Substitutions in a minibinder against a BMC domain protein

The site on this BMC domain-containing protein, from the Terrabacteria group, posed a problem of mixed chemistry. Small nonpolar side chains lay along a helix and a neighboring strand, with acidic and basic groups close beside them. The 87-residue helical minibinder had to cover the nonpolar surface without leaving those charges cut off from water and unpaired.

Target sequence: MKPQQHALGMIETKGVAGLVAAADAAAKTADVRVTLYEKADAGLVTIYVLGEVAAVKASVDAGGEAARQVGQLLATHVIPRPDASLWNMLEKLMPPE

Starting binder sequence: SEDELRSLARRFLEADDDDALEYLVRFLAVYYRVKRSPTAEELRQVAERVLDVFKRRAEDNDDDDDDVRAVARSLAERFLRRADELQ

All structures and effects on binding described here were computational judgments, drawn from a model's assessment of the interface, and none was measured. Every substitution was in the binder, and each mutant was built from the running best and compared with it.

The first mutant carried L75->A in helix 4, where the leucine had only grazed target V20 and D24. Computed binding went down, and the starting design remained the running best. The mutant could not be placed reliably on the target. The leucine may have supported the binder's own packing, since its light contact hardly explained the loss.

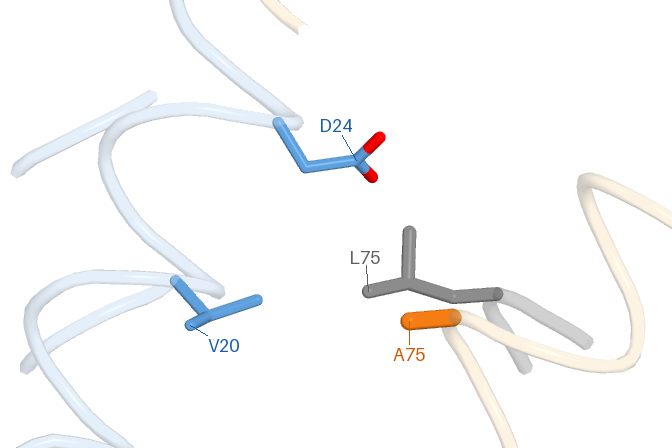
Binder L75->A near target V20 and D24, with the old side chain in gray, the new one in orange and target residues in blue. In every panel, a dashed line is a polar contact in that particular model; only those that persist from model to model count as bonds in the text.

Y32->R replaced a helix 2 tyrosine that hydrogen-bonded to target D24 and lay against target A27 and K28. The substitution was predicted to weaken binding and was dropped. No dependable bound arrangement emerged. Arginine could in principle pair with the aspartate, but a flexible cation was probably a poor replacement for a flat ring beside a lysine.

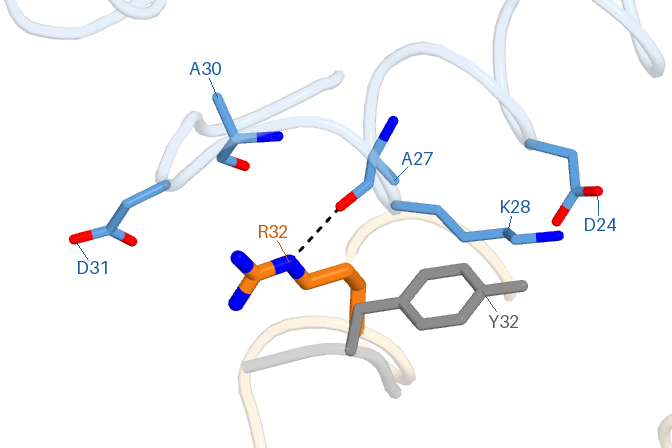
Binder Y32->R with target D24, A27, K28, A30 and D31.

The next mutant combined V25->K, L28->F and D63->N. In helix 2, V25 had rested on target A23 and L36, and L28 on target D24, while the binder's loop residue D63 had no lasting partner. The combination was inferior by the score and was set aside. Its position on the target was uncertain. Forcing lysine into a nonpolar contact was a plausible cause, though the substitutions were not tested separately.

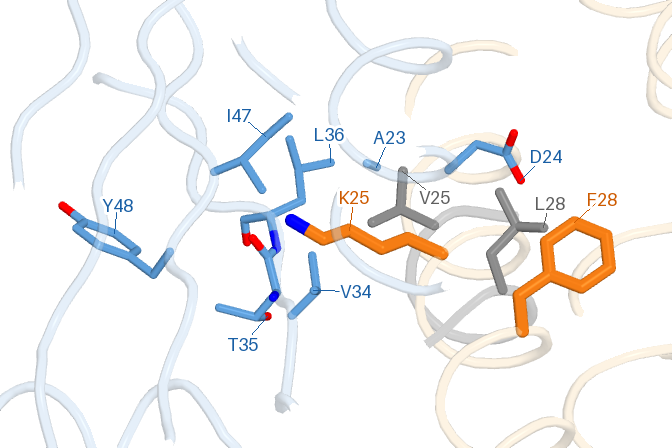
Binder V25->K and L28->F, overlaid on the earlier design's pose, near target A23, D24, V34 and L36.

L21->F, R33->K and D67->E came together. Binder L21 had touched target V16 and L19, binder R33 had sat near the like charge of the target's own R33, and binder D67 had met target V70. Computed binding went up, and this mutant became the running best. F21 kept target V16, E67 kept target V70, and K33 formed a salt bridge with target D31 and a hydrogen bond to the backbone of target V32. Elsewhere, binder F54 shifted from target V16 to A17, binder V68 reached that same alanine, and binder V71 moved from target A17 and V20 to A21. Trading repulsion for a charge pair probably helped, but the credit belonged to the whole set.

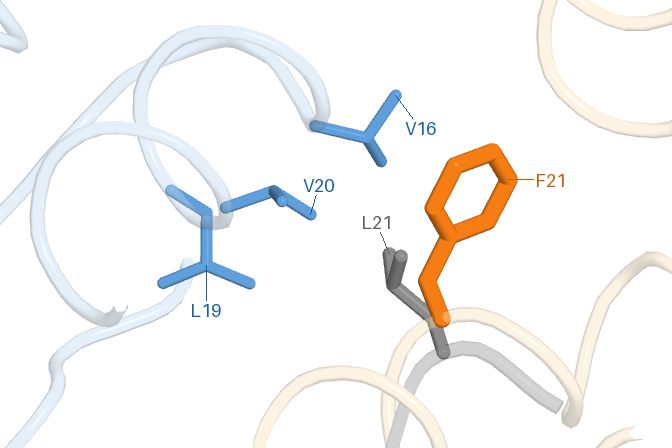
Binder L21->F beside target V16, L19 and V20.

In helix 3, R57->Y changed an arginine that had leaned on target V16. It was predicted to strengthen binding and was carried forward. The tyrosine still lay against that valine and also hydrogen-bonded to its backbone. A rigid ring with a polar tip likely suited this nonpolar spot better than a mobile, charged chain.

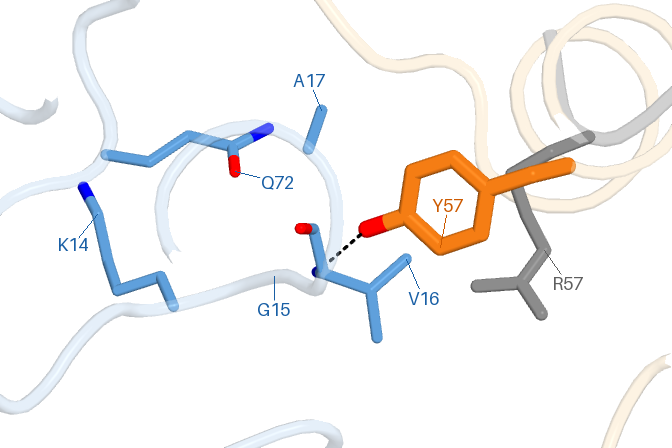
Binder R57->Y with target K14, G15, V16, A17 and Q72.

R26->F in helix 2 was paired with S74->R in helix 4. R26 had just brushed target P95, and S74 had made no consistent contact. The mutant was superior by the score, and both substitutions were kept. F26 spread across target T35, L36, Y37 and P95, and binder V25 also gained target Y37, while R74 found no regular partner. Aromatic cover for the target strand was the likelier explanation, although it was not isolated.

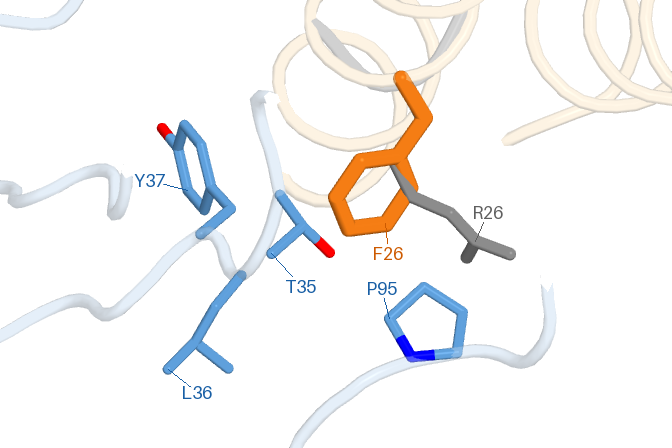
Binder R26->F with target T35, L36, Y37 and P95.

Y32->R was then made in this newer background, where the tyrosine hydrogen-bonded to target D24 and lay against D24, A27 and K28. Computed binding went down sharply, so the tyrosine stayed. R32 formed a salt bridge with target D24 and still touched target A27 and K28, but binder L28 lost its contact with the aspartate. The charge pair apparently could not make up for the ring's shape and the packing around it.

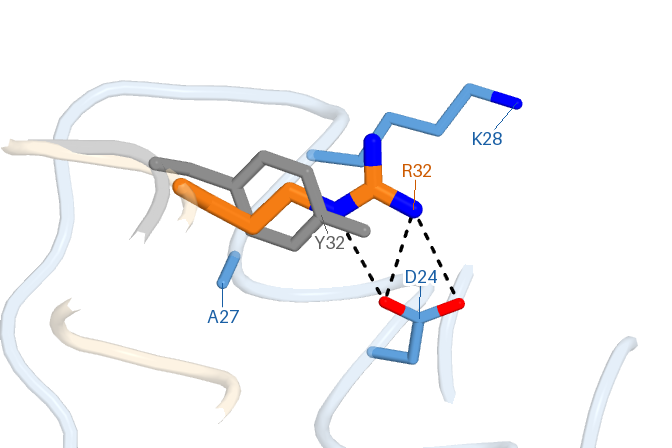
Binder Y32->R beside target D24, A27 and K28.

E67->P altered a glutamate near the start of helix 4 that had rested on target V70. The substitution was predicted to weaken binding and was not retained. Proline still touched that valine, while binder E22 gained target L36 and binder V25 lost target Y37. These distant changes suggested that a stiffer backbone had shifted the binder's seating.

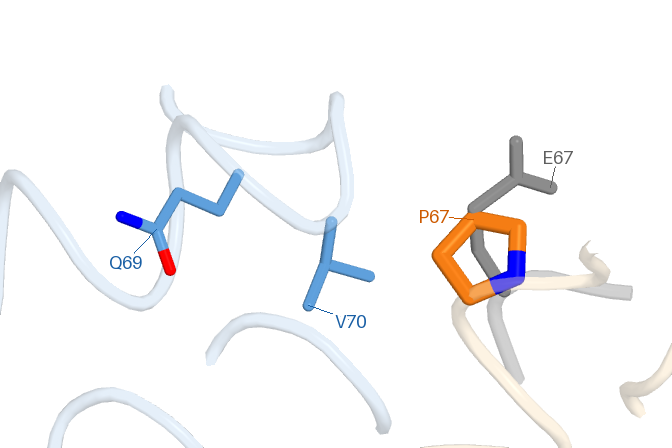
Binder E67->P near target Q69 and V70.

Another mutant joined L28->I with D66->P. L28 had lain against target D24, and D66, in helix 4, had no persistent target contact. The pair was inferior by the score, and the running best stood. I28 kept the aspartate contact and P66 made none, so the contacts did not explain the decline.

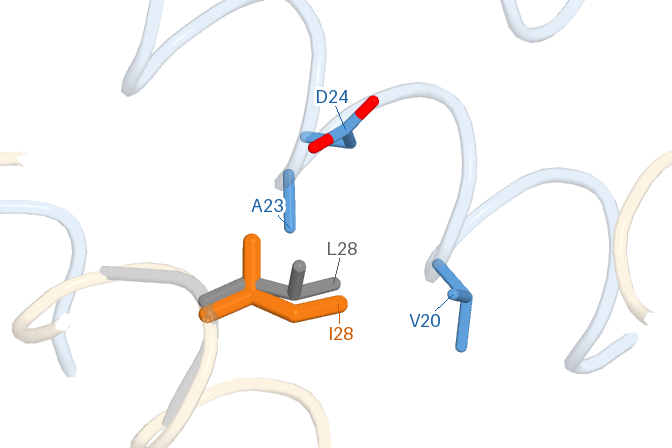
Binder L28->I with target V20, A23 and D24.

L28->I was also combined with F79->Y, changing the same leucine beside target D24 and a helix 4 phenylalanine that did not engage the target. Computed binding was essentially unchanged, and neither substitution was adopted. I28 again met the aspartate, and Y79 stayed out of the interface. Isoleucine thus seemed tolerable, which pointed tentatively to D66->P as the previous mutant's liability.

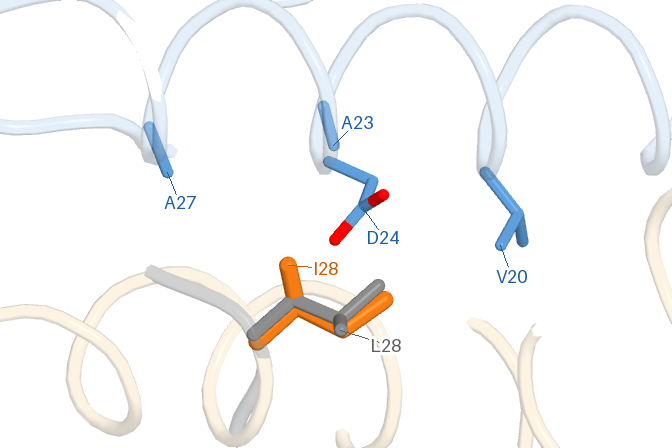
Binder L28->I with target V20, A23, D24 and A27.

Next came E4->V and V71->L. E4, in helix 1, had skimmed target E97, while V71, in helix 4, had touched target A21 and V70. Together they were predicted to strengthen binding, and the mutant became the running best. V4 had no stable target contact, whereas L71 kept the valine's partners and added target V20. Binder Y57 gained target A17, and binder Y32 lost its packing against target D24 but kept the hydrogen bond. The longer leucine plausibly filled space over the target helix, though a contribution from V4 could not be excluded.

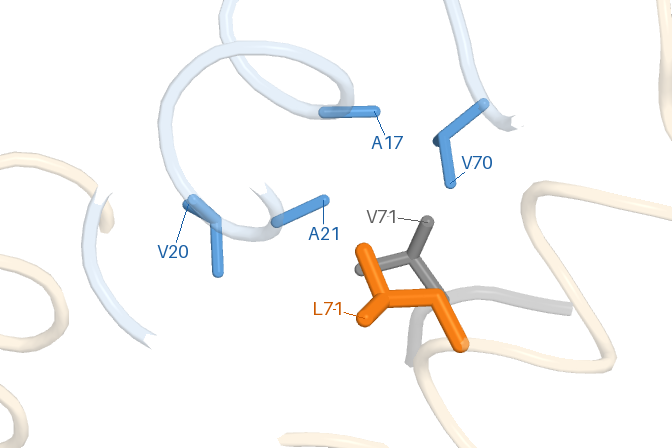
Binder V71->L among target A17, V20, A21 and V70.

The reversion V4->E was made together with Y32->R. V4 had been clear of the interface, and Y32 had held target D24, A27 and K28. Computed binding went down, and the mutant was discarded. E4 found no steady partner, and R32 again formed a salt bridge with target D24. Binder F26 gained target V34, but binder L28 lost target D24 and binder L71 lost target V70. Given its earlier results alone, the arginine was the probable cause.

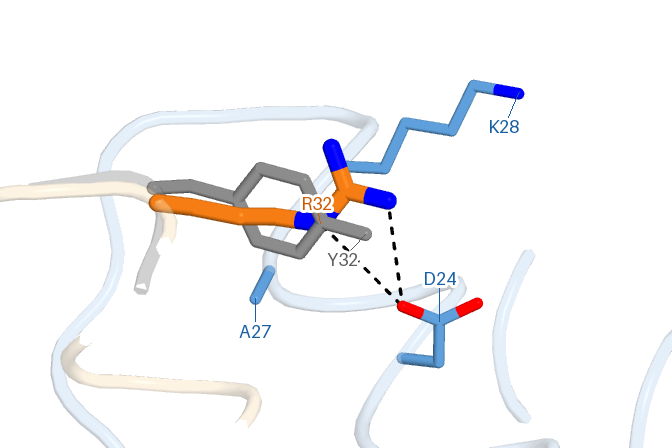
Binder Y32->R shown with target D24, A27 and K28.

E67->R and L75->I both fell in helix 4. E67 had by then only light contact with target Q69 and V70, as did L75 with target V20 and D24. The mutant was far inferior by the score and was not kept. It had no trustworthy bound pose. Charge reversal or a beta-branched side chain might have disturbed the helix, but such faint contacts did not account for so large a loss.

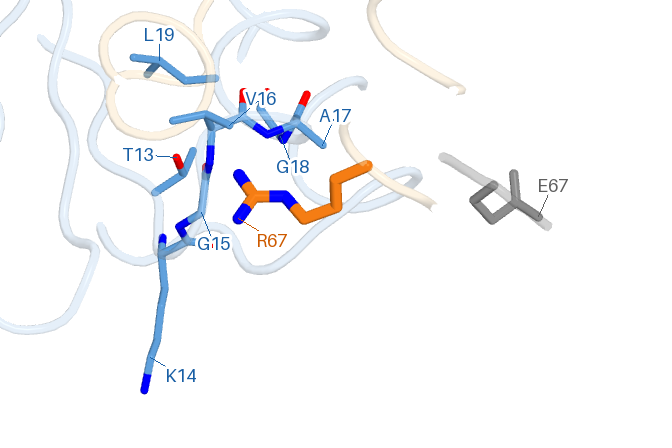
Binder E67->R, overlaid on the earlier design's pose, with target T13 through L19.

L28->K and F54->Q replaced the leucine against target D24 and a helix 3 phenylalanine covering target A17 and V20. They were predicted to weaken binding greatly, and both were rejected. The binder's placement became unreliable. Although lysine might have paired with the aspartate, making both positions polar probably removed hydrophobic surface needed by the interface or the binder's core.

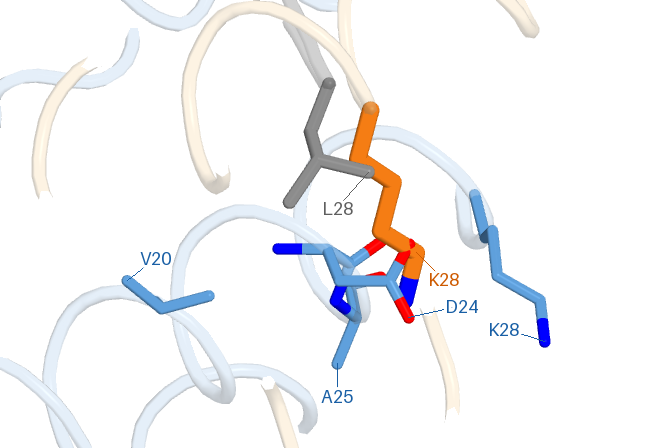
Binder L28->K, overlaid on the earlier design's pose, near target V20, D24, A25 and K28.

Y32->P was tried with L71->N. The tyrosine had engaged target D24, A27 and K28, and the leucine target V20, A21 and V70. Computed binding went down steeply, leaving the running best in place. P32 retained only target A27 and N71 only target V70. Binder V25 lost target V20 and binder F26 lost target Y37, while binder E22 gained target L36. Proline removed the hydrogen bond and may have distorted helix 2, and asparagine likely matched the nonpolar patch poorly.

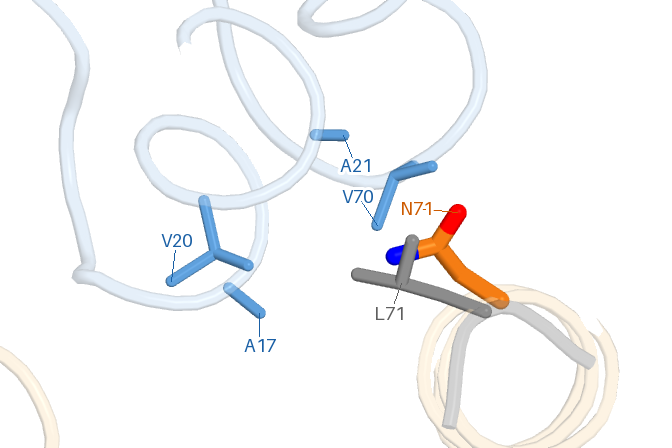
Binder L71->N with target A17, V20, A21 and V70.

The same tyrosine and leucine, with those same partners, were then changed by Y32->W and L71->I. This mutant was inferior by the score and went no further. W32 preserved the hydrogen bond to target D24 and the contacts with target A27 and K28, while I71 exchanged target V20 for A17. Binder F26 lost target Y37, binder Y57 lost target A17, and binder E22 gained target L36. With the chemistry largely conserved, altered shape at either position was the likely problem.

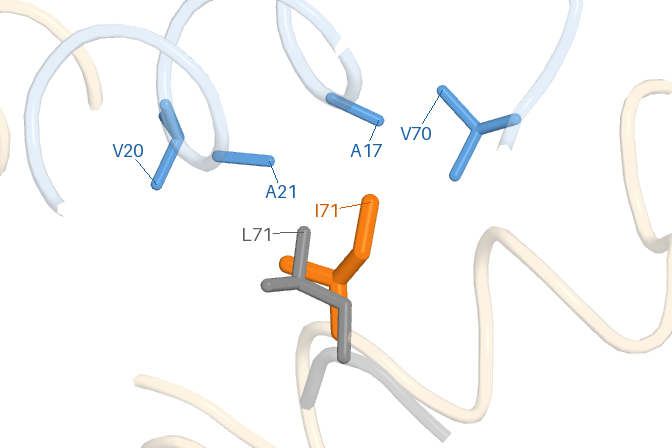
Binder L71->I with target A17, V20, A21 and V70.

V68->L, F79->Y and R82->E were made together in helix 4. V68 had sat against target A17, and the others had no sustained target contact. The set was predicted to weaken binding severely and was dropped. L68 scarcely reached the alanine, Y79 and E82 stayed uninvolved, and binder V25 and F26 lost target V20 and Y37, respectively. The larger leucine may have unseated the binder, or the charge reversal may have unsettled it. F79->Y had earlier been part of a neutral pair and seemed less suspect.

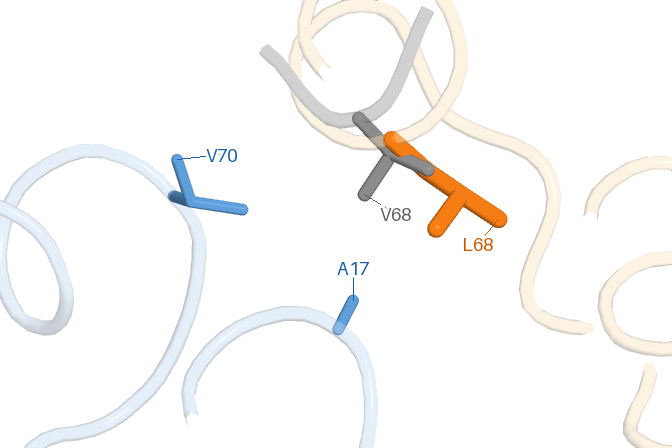
Binder V68->L near target A17 and V70.

The best design overall carried E4->V, L21->F, R26->F, R33->K, R57->Y, D67->E, V71->L and S74->R. Its computed binding was far above that of the starting design, and its interface was modelled with confidence.

Final binder sequence: SEDVLRSLARRFLEADDDDAFEYLVFFLAVYYKVKRSPTAEELRQVAERVLDVFKRYAEDNDDDDDEVRALARRLAERFLRRADELQ

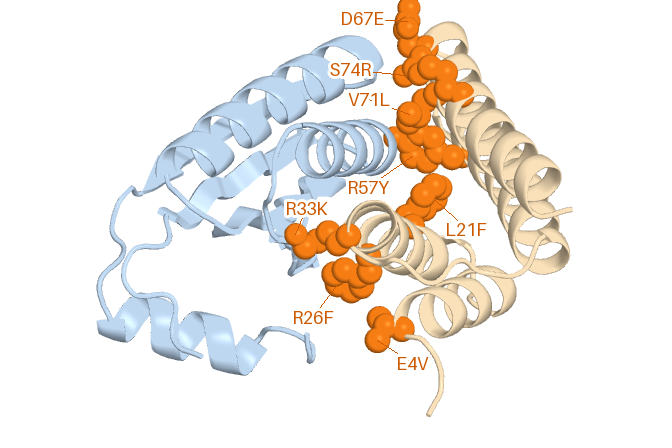
The final complex, with the target in pale blue, the binder in pale orange and side chains that differ from the start as orange spheres.

The predictions favored close nonpolar cover of target V16, A17, V20, A21 and A23, supplied by binder aromatics F21, F54 and Y57 and aliphatics L24, V25, V68 and L71. Along the target strand, they favored a design with an aromatic F26 over target T35 and Y37 and a small A29 against target V34. At the charged edge, binder Y32 offered both a ring for target A27 and K28 and a hydrogen bond for target D24. Binder L28 lay against that aspartate, and the binder cations R78 and K33 paired with target D24 and D31, respectively. Of the retained substitutions, only R57->Y was tested alone.

The predictions disfavored arginine at binder position 32 even when it made a salt bridge, along with alanine at 75 and proline at 67. Less directly, the combined mutants argued against polar side chains at binder positions 25, 28, 54 and 71, other prolines in the helices, and extra bulk at 68. Overall, they favored well-fitted hydrophobic side chains over the target helix, with polar groups added only where the surrounding packing survived.